Target, a fungal (Mucoromycota) CSD domain-containing protein, possibly one domain of it: MTTSTSTTGPIRKLGHVKFFNSTKGYGFIIPTEPLVETIIGQPSIEVFVHHSAILGGGFKSLAEGEMVEYDLIQGPKGMQAANVSGPEGKPVRGDPNAHRPYHHYRYQRYI

Starting design, a 77-residue minibinder: DSEEEFREIIIDILEDILEEYDDEEIRRRLRRWIRRLRSGEDEDLVSAEMWNLAMRYAASKGSDEALDKLLRYFARN

Co-folded model of the target and the binder:
């Protein structure tokens, strides 16, 4: 049920996906609003996103250029995205051609 | 669980560097770090600085500047 929580909820960040490597399960989001006041020579801050942070079920991926809404959290390693969805709480679009390799095959590099 | 995910991402990055880097002493250091990360015995092995440098390397798609900073971190730690 989509109730009108968008007008009273916490301020979520908006951005678009710079890239997402569905095989490795991570990527980066470029925020629509700059995150850091940088005066000299610093690159724009891009926000790390792991597939486990993507809301929804099934295989989780993001499409390059897709608009997303997320919580910016200060994790133990620095800033990262959490609770990633499409705008206004919609499911992420994802990359319909993205599939991760079978897990056991992916980790059998010892042979 | 989230720490395990951080370690796996760092390992993937280091393995990608190993495939492309020829300096044997640095390769030896990177392999030792990969083994430490894979062991899982030290839950705080991935420092915030290590993570930041690795993420800048990944976000830059392997730029020489970001690579140099990351490799210097592994050399001094």
């Amino acid at each position: 049920m989509t109730t009108s929580t968008s007008t009273t909820g916490p301020i979520r960040k908006l951005g678009h996906v710079k890239f997402f490597n569905s095989t490795k399960g991570y990527g980066f989001i470029i925020p629509t609003e700059p995150l850091v006041e940088t005066i000299i020579g610093q690159p724009s801050i891009e926000v790390f996103v792991h597939h486990s942070a993507i809301l929804g079920g099934g295989f989780k991926s993001l499409a390059e250029g897709e608009m997303v809404e997320y919580d910016l959290i200060q994790g133990p390693k620095g800033m990262q995205a959490a609770n990633v969805s499409g705008p206004e709480g919609k499911p992420v679009r994802g990359d319909p051609n993205a599939h991760r390799p079978y897990h056991h095959y992916r980790y059998q590099r010892y042979i | 669980d989230s720490e395990e995910e951080f370690r796996e991402i760092i390992i993937d990055i280091l393995e990608d560097i190993l495939e492309e880097y020829d300096d044997e002493e640095i390769r030896r250091r990177l392999r030792r770090w990969i083994r430490r990360l894979r062991s899982g015995e030290d839950e705080d092995l991935v420092s915030a600085e290590m993570w930041n440098l690795a993420m800048r390397y990944a976000a830059s798609k392997g730029s020489d500047e970001a690579l140099d900073k990351l490799l210097r971190y592994f050399a001094r730690n």

The site on the target spans strands bearing Tyr26, Phe28, Phe48 and His50, loops bearing Lys24, Pro76 and Lys77, and a helical stretch around Arg106 and Tyr110. The binder has three helices. Each variant makes substitutions in the incumbent, the best design so far, and is compared with it. Every structure here, and every gain, loss or tie, is a computational estimate rather than a measurement.

## Variant 1

Problem: In binder helix 1, Phe6 rests against the target's Pro76 and Lys77, and Asp16 forms a salt bridge with its Lys24. Would you expect F6V with D16S to help the binder engage?

Solution: No, they should hinder engagement severely, and no reliable pose emerges. Valine lacks the ring's broad surface and serine lacks the charge, so either loss could be responsible. The starting design stays.

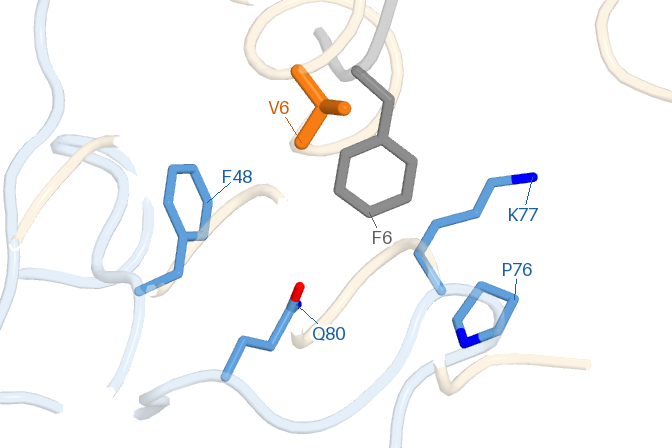
F6V overlaid on the earlier pose near Phe48, Pro76, Lys77 and Gln80, with the old side chain gray, the new one orange and target residues blue. Only one of the repeated predictions is pictured each time, with dashes for its possible hydrogen bonds; the discussion ignores those that don't recur across predictions.

## Variant 2

Problem: Arg56, in binder helix 3, has no lasting contact with the target. Is an R56N variant worth ordering?

Solution: No, predicted binding drops sharply, and the binder cannot be placed with confidence. The contacts do not explain this, though asparagine's poor fit in helices may matter. The substitution is dropped.

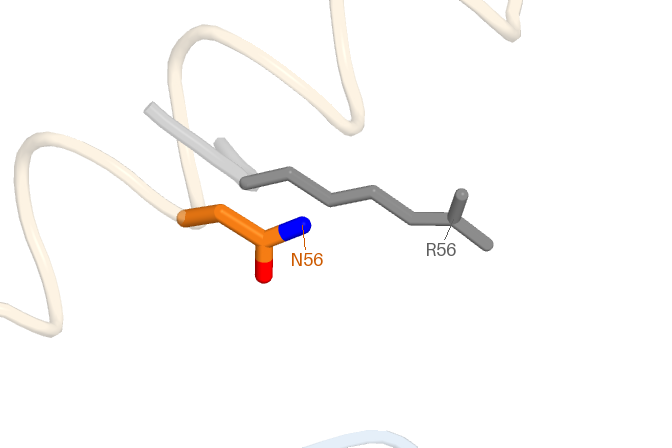
R56N, with no target residue near enough to draw.

## Variant 3

Problem: Arg38, in binder helix 2, lies near the target's Arg109, another positive charge. Does the binder bind better with R38V?

Solution: Yes, it is predicted to bind better. Val38 nestles against the target's Arg106, Tyr107 and Ile111. In binder helix 1, Ile11 gains packing and Glu15 a salt bridge with target Arg106, while Asp12 meets target Lys24. Replacing a repelling charge with a small nonpolar group probably lets the surfaces settle together. This becomes the incumbent.

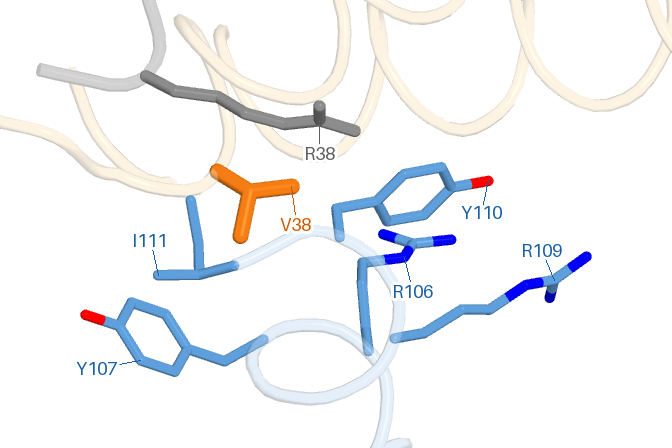
R38V beside target Arg106, Tyr107, Arg109, Tyr110 and Ile111.

## Variant 4

Problem: In binder helix 1, Glu8 grazes the target's Arg106, while Glu15 pairs with that arginine and hydrogen-bonds to target Tyr110. Do E8V and E15D make a weaker or stronger partner?

Solution: Much weaker, the modelling suggests, with no dependable pose. Aspartate keeps the charge but may lack the reach, and valine is less comfortable in a helix than glutamate. Their effects cannot be separated, and neither is kept.

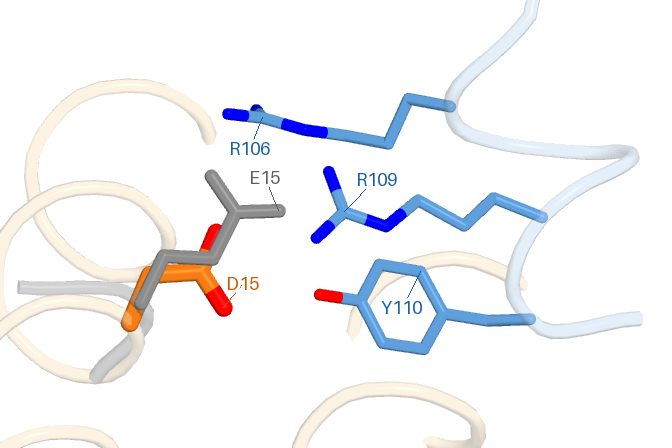
E15D overlaid on the earlier pose near target Arg106, Arg109 and Tyr110.

## Variant 5

Problem: In binder helix 2, Ile34 leans on the target's Tyr110, and Arg35 hydrogen-bonds to that residue's backbone. Do I34L and R35W reduce the binder's hold?

Solution: Yes, the predicted hold is greatly reduced, and the docking becomes uncertain. A bulky tryptophan may fit poorly where a flexible arginine lay, but the reshaped neighbor could also contribute. The incumbent stands.

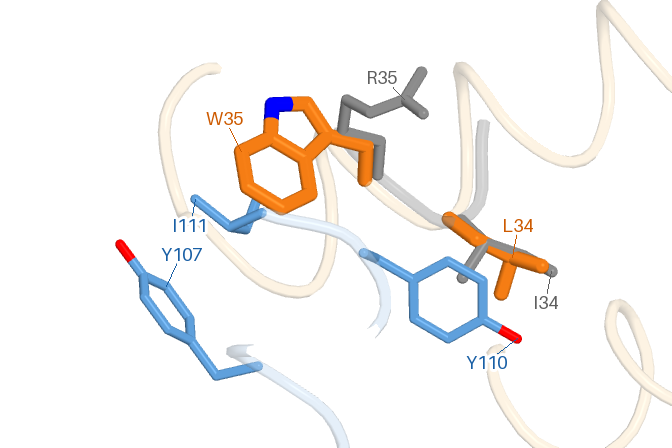
R35W and I34L overlaid on the earlier pose near target Tyr107, Tyr110 and Ile111.

## Variant 6

Problem: With Val38 in place, the binder's Arg56 still makes no steady target contact. Would you expect R56N to help now?

Solution: No, it should again hinder engagement badly, leaving no trustworthy pose. The same result in two backgrounds hints at a role in the binder's own structure, which the contacts cannot confirm. Arg56 stays.

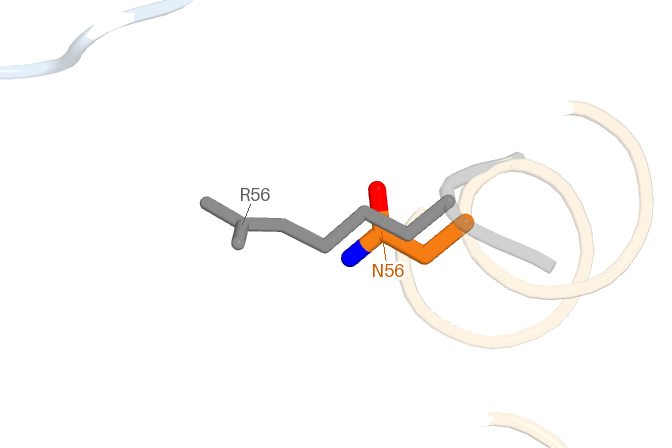
R56N, with no target residue within drawing range.

## Variant 7

Problem: In binder helix 1, Glu8 brushes the target's Arg106, and Asp12 forms a salt bridge with it while lying against target Lys24. Would a variant with E8S and D12E bind better or worse?

Solution: Far worse, by prediction, and no convincing pose is found. The space between those two basic residues may suit a short acid, or serine may weaken the helix. Both substitutions are discarded.

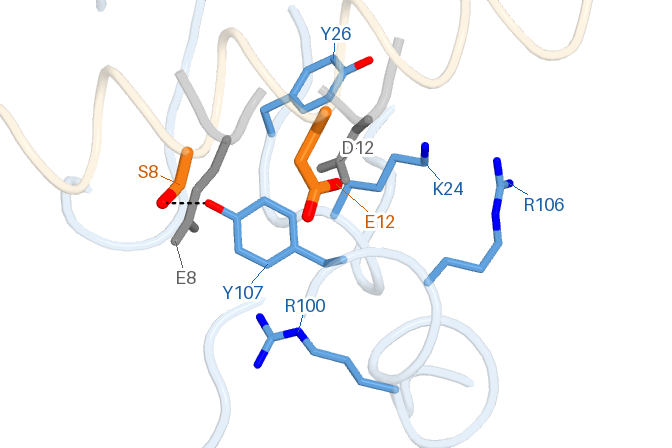
D12E and E8S with target Lys24, Tyr26, Arg100, Arg106 and Tyr107.

## Variant 8

Problem: The binder's Ile34 sits against the target's Tyr110. Does binding improve with I34V alone?

Solution: No, computed binding is far worse, and the complex has no well-defined arrangement. Valine is just one carbon smaller. That bulk may support the packing of helix 2, but the contacts leave the cause open. Ile34 stays.

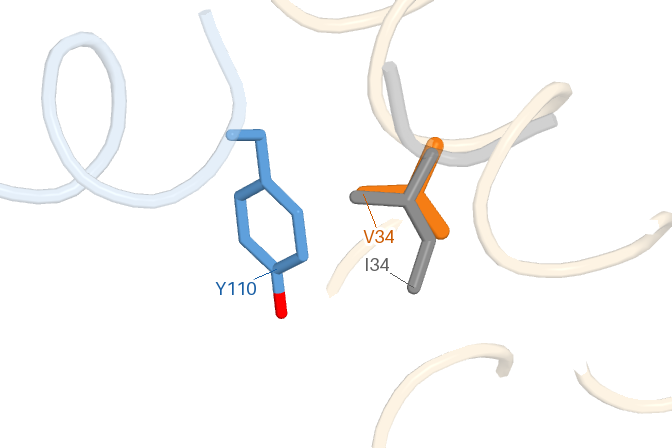
I34V overlaid on the earlier pose beside target Tyr110.

## Variant 9

Problem: Asp12, in binder helix 1, touches the target's Lys24 and Arg106, and Ala58, in helix 3, lies against its Phe28. Is the variant with D12W and A58F a weaker or stronger partner?

Solution: Far weaker, according to the model, which finds no reliable pose. Both substitutions put large rings where small residues fit, and one also removes a salt bridge. Crowding at either spot is plausible, and neither is retained.

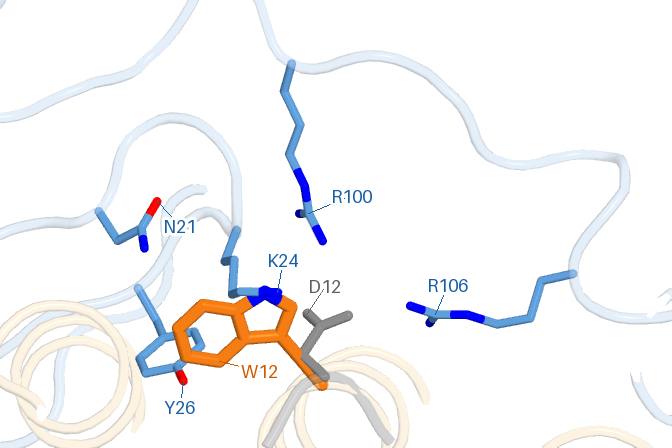
D12W overlaid on the earlier pose near target Asn21, Lys24, Tyr26, Arg100 and Arg106.

## Variant 10

Problem: Met55, in binder helix 3, lies across the target's Phe28 and Phe48. Does M55W loosen the hold?

Solution: Yes, the modelled hold is much reduced. Trp55 still meets target Phe28 but loses Phe48. Flexible methionine can probably mold itself to both rings in a way that rigid tryptophan cannot. Met55 stays.

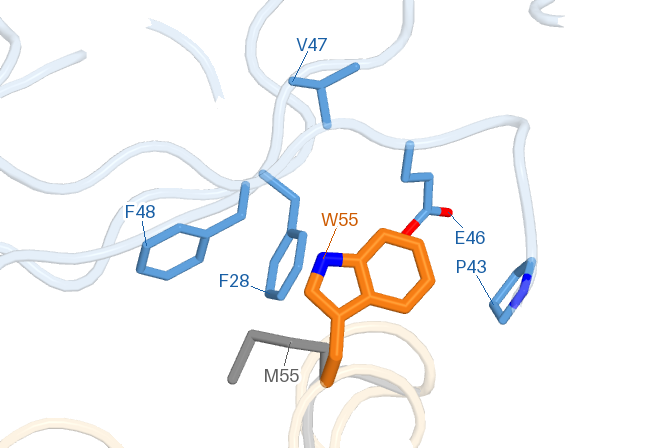
M55W with target Phe28, Pro43, Glu46, Val47 and Phe48.

## Variant 11

Problem: Glu5, in binder helix 1, touches the target's His50, and Asn52, in helix 3, only skims its Lys77. Would you expect E5D with N52Q to help?

Solution: Yes, they should help. Asp5 keeps the contact with target His50, and Gln52 hydrogen-bonds to the backbone of target Lys77. Glutamine's extra reach is an attractive explanation, although the pairing prevents assigning credit. Both join the incumbent.

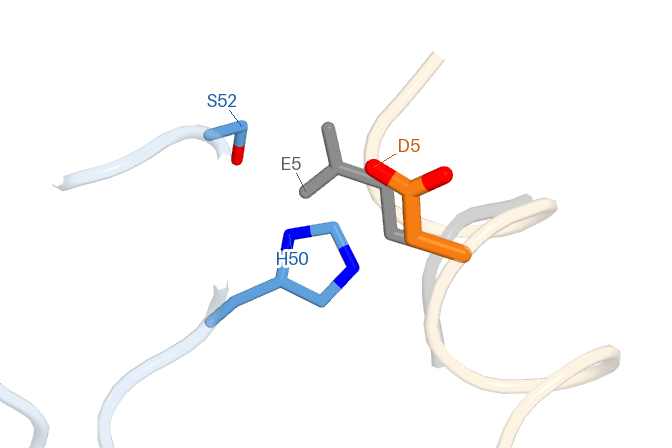
E5D near target His50 and Ser52.

## Variant 12

Problem: The binder's Gln52 now hydrogen-bonds to the target's Lys77 backbone. Would a Q52E variant bind better or worse?

Solution: Predicted binding drops steeply. Glu52 holds no steady contact, and binder Ile11 also loses its packing on target Arg106. Glutamine's amide can donate a hydrogen bond to a backbone carbonyl and a charged glutamate cannot, which likely matters here. Gln52 stays.

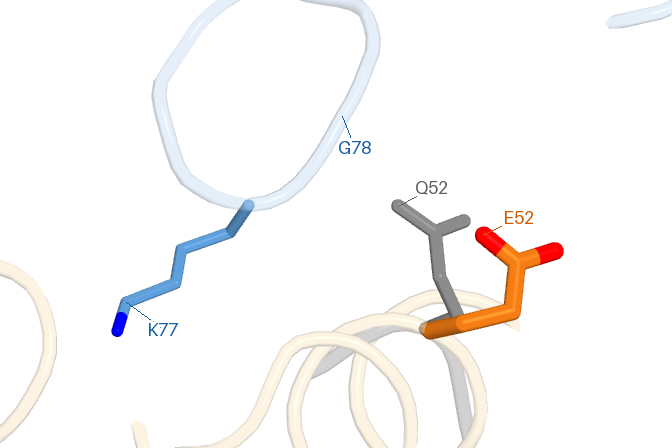
Q52E near target Lys77 and Gly78.

## Variant 13

Problem: Asp44, in the binder's loop between helices 2 and 3, has no persistent target contact. Does the binder do better with D44N?

Solution: No, it is predicted to bind worse. Asn44 makes no steady contact either, yet the pose shifts. The lost charge may affect the loop or the attraction to a basic site, but no contact accounts for the result. The incumbent is unchanged.

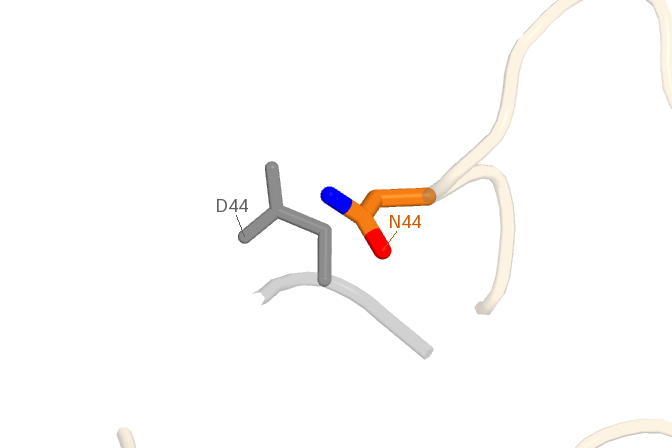
D44N, with no target residue close enough to show.

## Variant 14

Problem: In the present incumbent, Arg35 of helix 2 only brushes the target's Tyr110. Is the R35K variant a weaker or stronger partner?

Solution: Apparently neither, as computed binding is about the same. Lys35 has no lasting target contact, so that light touch seems dispensable when a flexible, positive side chain remains. The incumbent keeps Arg35.

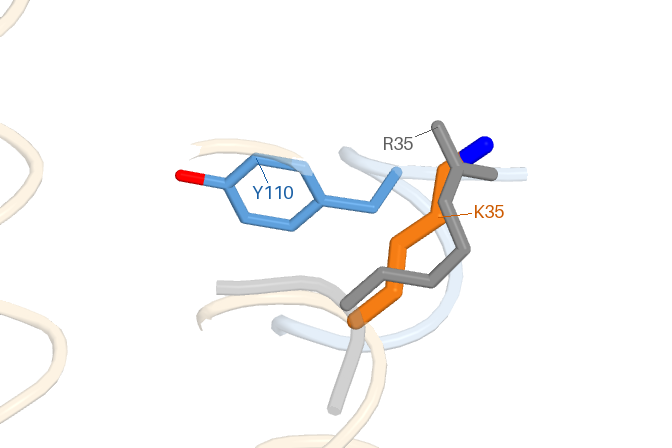
R35K beside target Tyr110.

## Variant 15

Problem: Ser39, in binder helix 2, makes no steady contact with the target. Does S39Q reduce the hold?

Solution: Yes, the predicted hold falls a long way. Gln39 forms no steady contact either, so the interface offers no clear explanation. Ser39 stays.

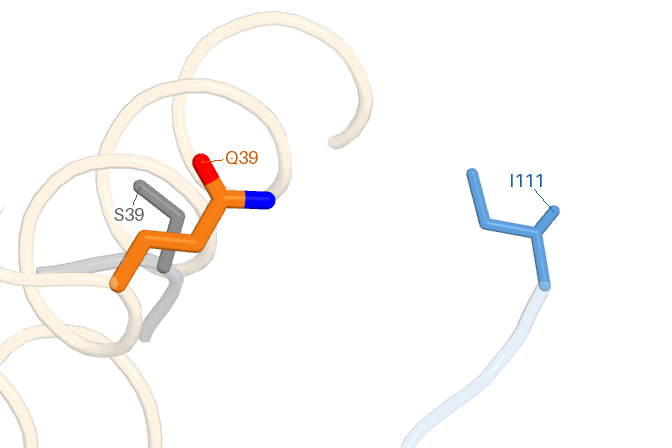
S39Q near target Ile111.

## Variant 16

Problem: Asp1, just ahead of binder helix 1, has no regular contact with the target. Would you expect D1P to help engagement?

Solution: Yes, it should help. Pro1 settles against the target's His50, which binder Asp5 also touches. Proline offers a compact nonpolar ring and is well tolerated before a helix, so it probably extends the interface at little structural cost. This is the new incumbent.

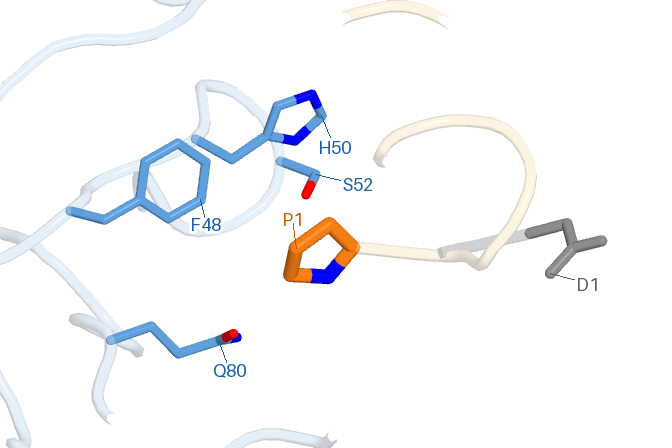
D1P, with the old binder overlaid on the new pose, near target Phe48, His50, Ser52 and Gln80.

## Variant 17

Problem: The binder's Phe6 packs against the target's Pro76 and Lys77. Would an F6Y variant bind better or worse?

Solution: Neither, the prediction is about the same. Tyr6 preserves both contacts and adds a hydrogen bond to target Gln80. The ring probably does the main work, while the new bond may merely replace one to water. Phe6 stays.

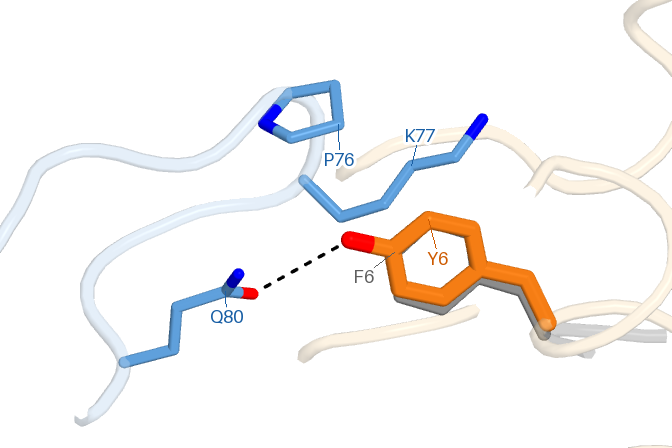
F6Y with target Pro76, Lys77 and Gln80.

## Variant 18

Problem: The binder's Glu15 forms a salt bridge with target Arg106 and a hydrogen bond with target Tyr110, which binder Ile34 also touches. Is binding better with E15Q and I34L?

Solution: No, modelled binding is about the same. Gln15 moves to the target's Arg109, and Leu34 has no steady contact. New salt bridges link binder Asp12 to target Lys24, and binder Asp16 and Glu19 to target Arg109, perhaps offsetting the losses. Unlike the earlier Asp15 and Val34, both replacements preserve side-chain size. The result also points toward R35W as the trouble in variant 5, though the background differs. The incumbent stands.

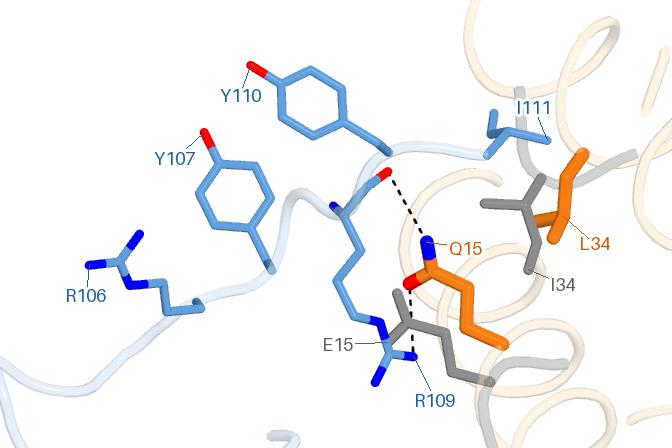
E15Q and I34L with target Arg106, Tyr107, Arg109, Tyr110 and Ile111.

## Variant 19

Problem: In binder helix 1, Ile9 covers the target's Tyr26 and Phe48, and Ile13 just reaches its Tyr26. Do I9V and I13F make a weaker or stronger partner?

Solution: Much weaker, the computation suggests. Val9 keeps both contacts and Phe13 packs against target Tyr26, but binder Ala59 and Lys61 lose their packing on target Phe28 and Phe19, respectively. The larger ring may pry helix 3 away, though the smaller valine could share the blame. Neither is adopted.

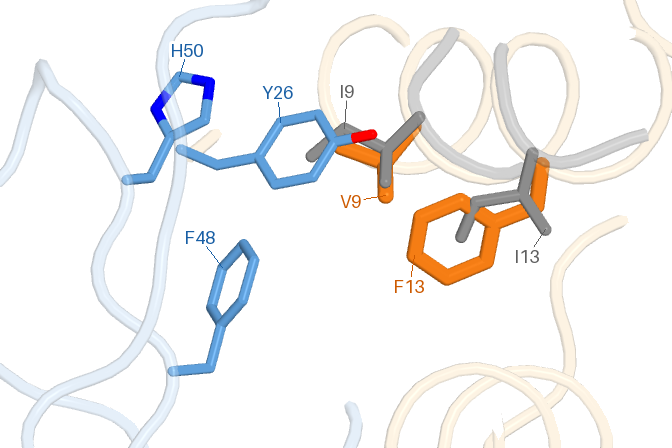
I9V and I13F with target Tyr26, Phe48 and His50.

## What the target wants

The best design is variant 16, carrying D1P, E5D, R38V and N52Q. It is predicted to bind far better than the starting design, with a confidently modelled interface.

Final sequence: PSEEDFREIIIDILEDILEEYDDEEIRRRLRRWIRRLVSGEDEDLVSAEMWQLAMRYAASKGSDEALDKLLRYFARN

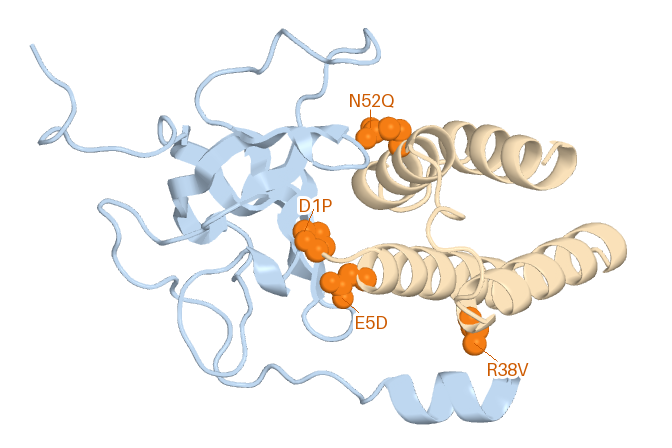
The final complex, with the target pale blue, the binder pale orange and the side chains that differ from the start as orange spheres.

The predictions favor closely fitted nonpolar side chains over the target's aromatic face. The binder's Ile9, Trp51, Met55, Ala58 and Ala59 cover target Tyr26, Phe28 and Phe48, and Pro1 adds a contact at target His50. The target's Pro76 and Lys77 loop suits an aromatic ring at binder position 6, a salt bridge from Glu3 and backbone hydrogen bonds from Val46 and the neutral amide of Gln52.

Around the target's Lys24, Arg106 and Arg109, the predictions favor acids at binder positions 12, 15 and 16, although Gln15 is tolerated alongside Leu34. Binder position 38 does better with a small nonpolar residue than with arginine, and position 34 appears to need the bulk of isoleucine or leucine.

They argue against tryptophan at binder position 55, glutamate at 52 and valine at 34, and, less certainly because the substitutions came in pairs, against large rings at 12, 13, 35 and 58. They also favor keeping the binder's Ser39, Asp44 and Arg56, whose replacement costs predicted binding even though none steadily touches the target.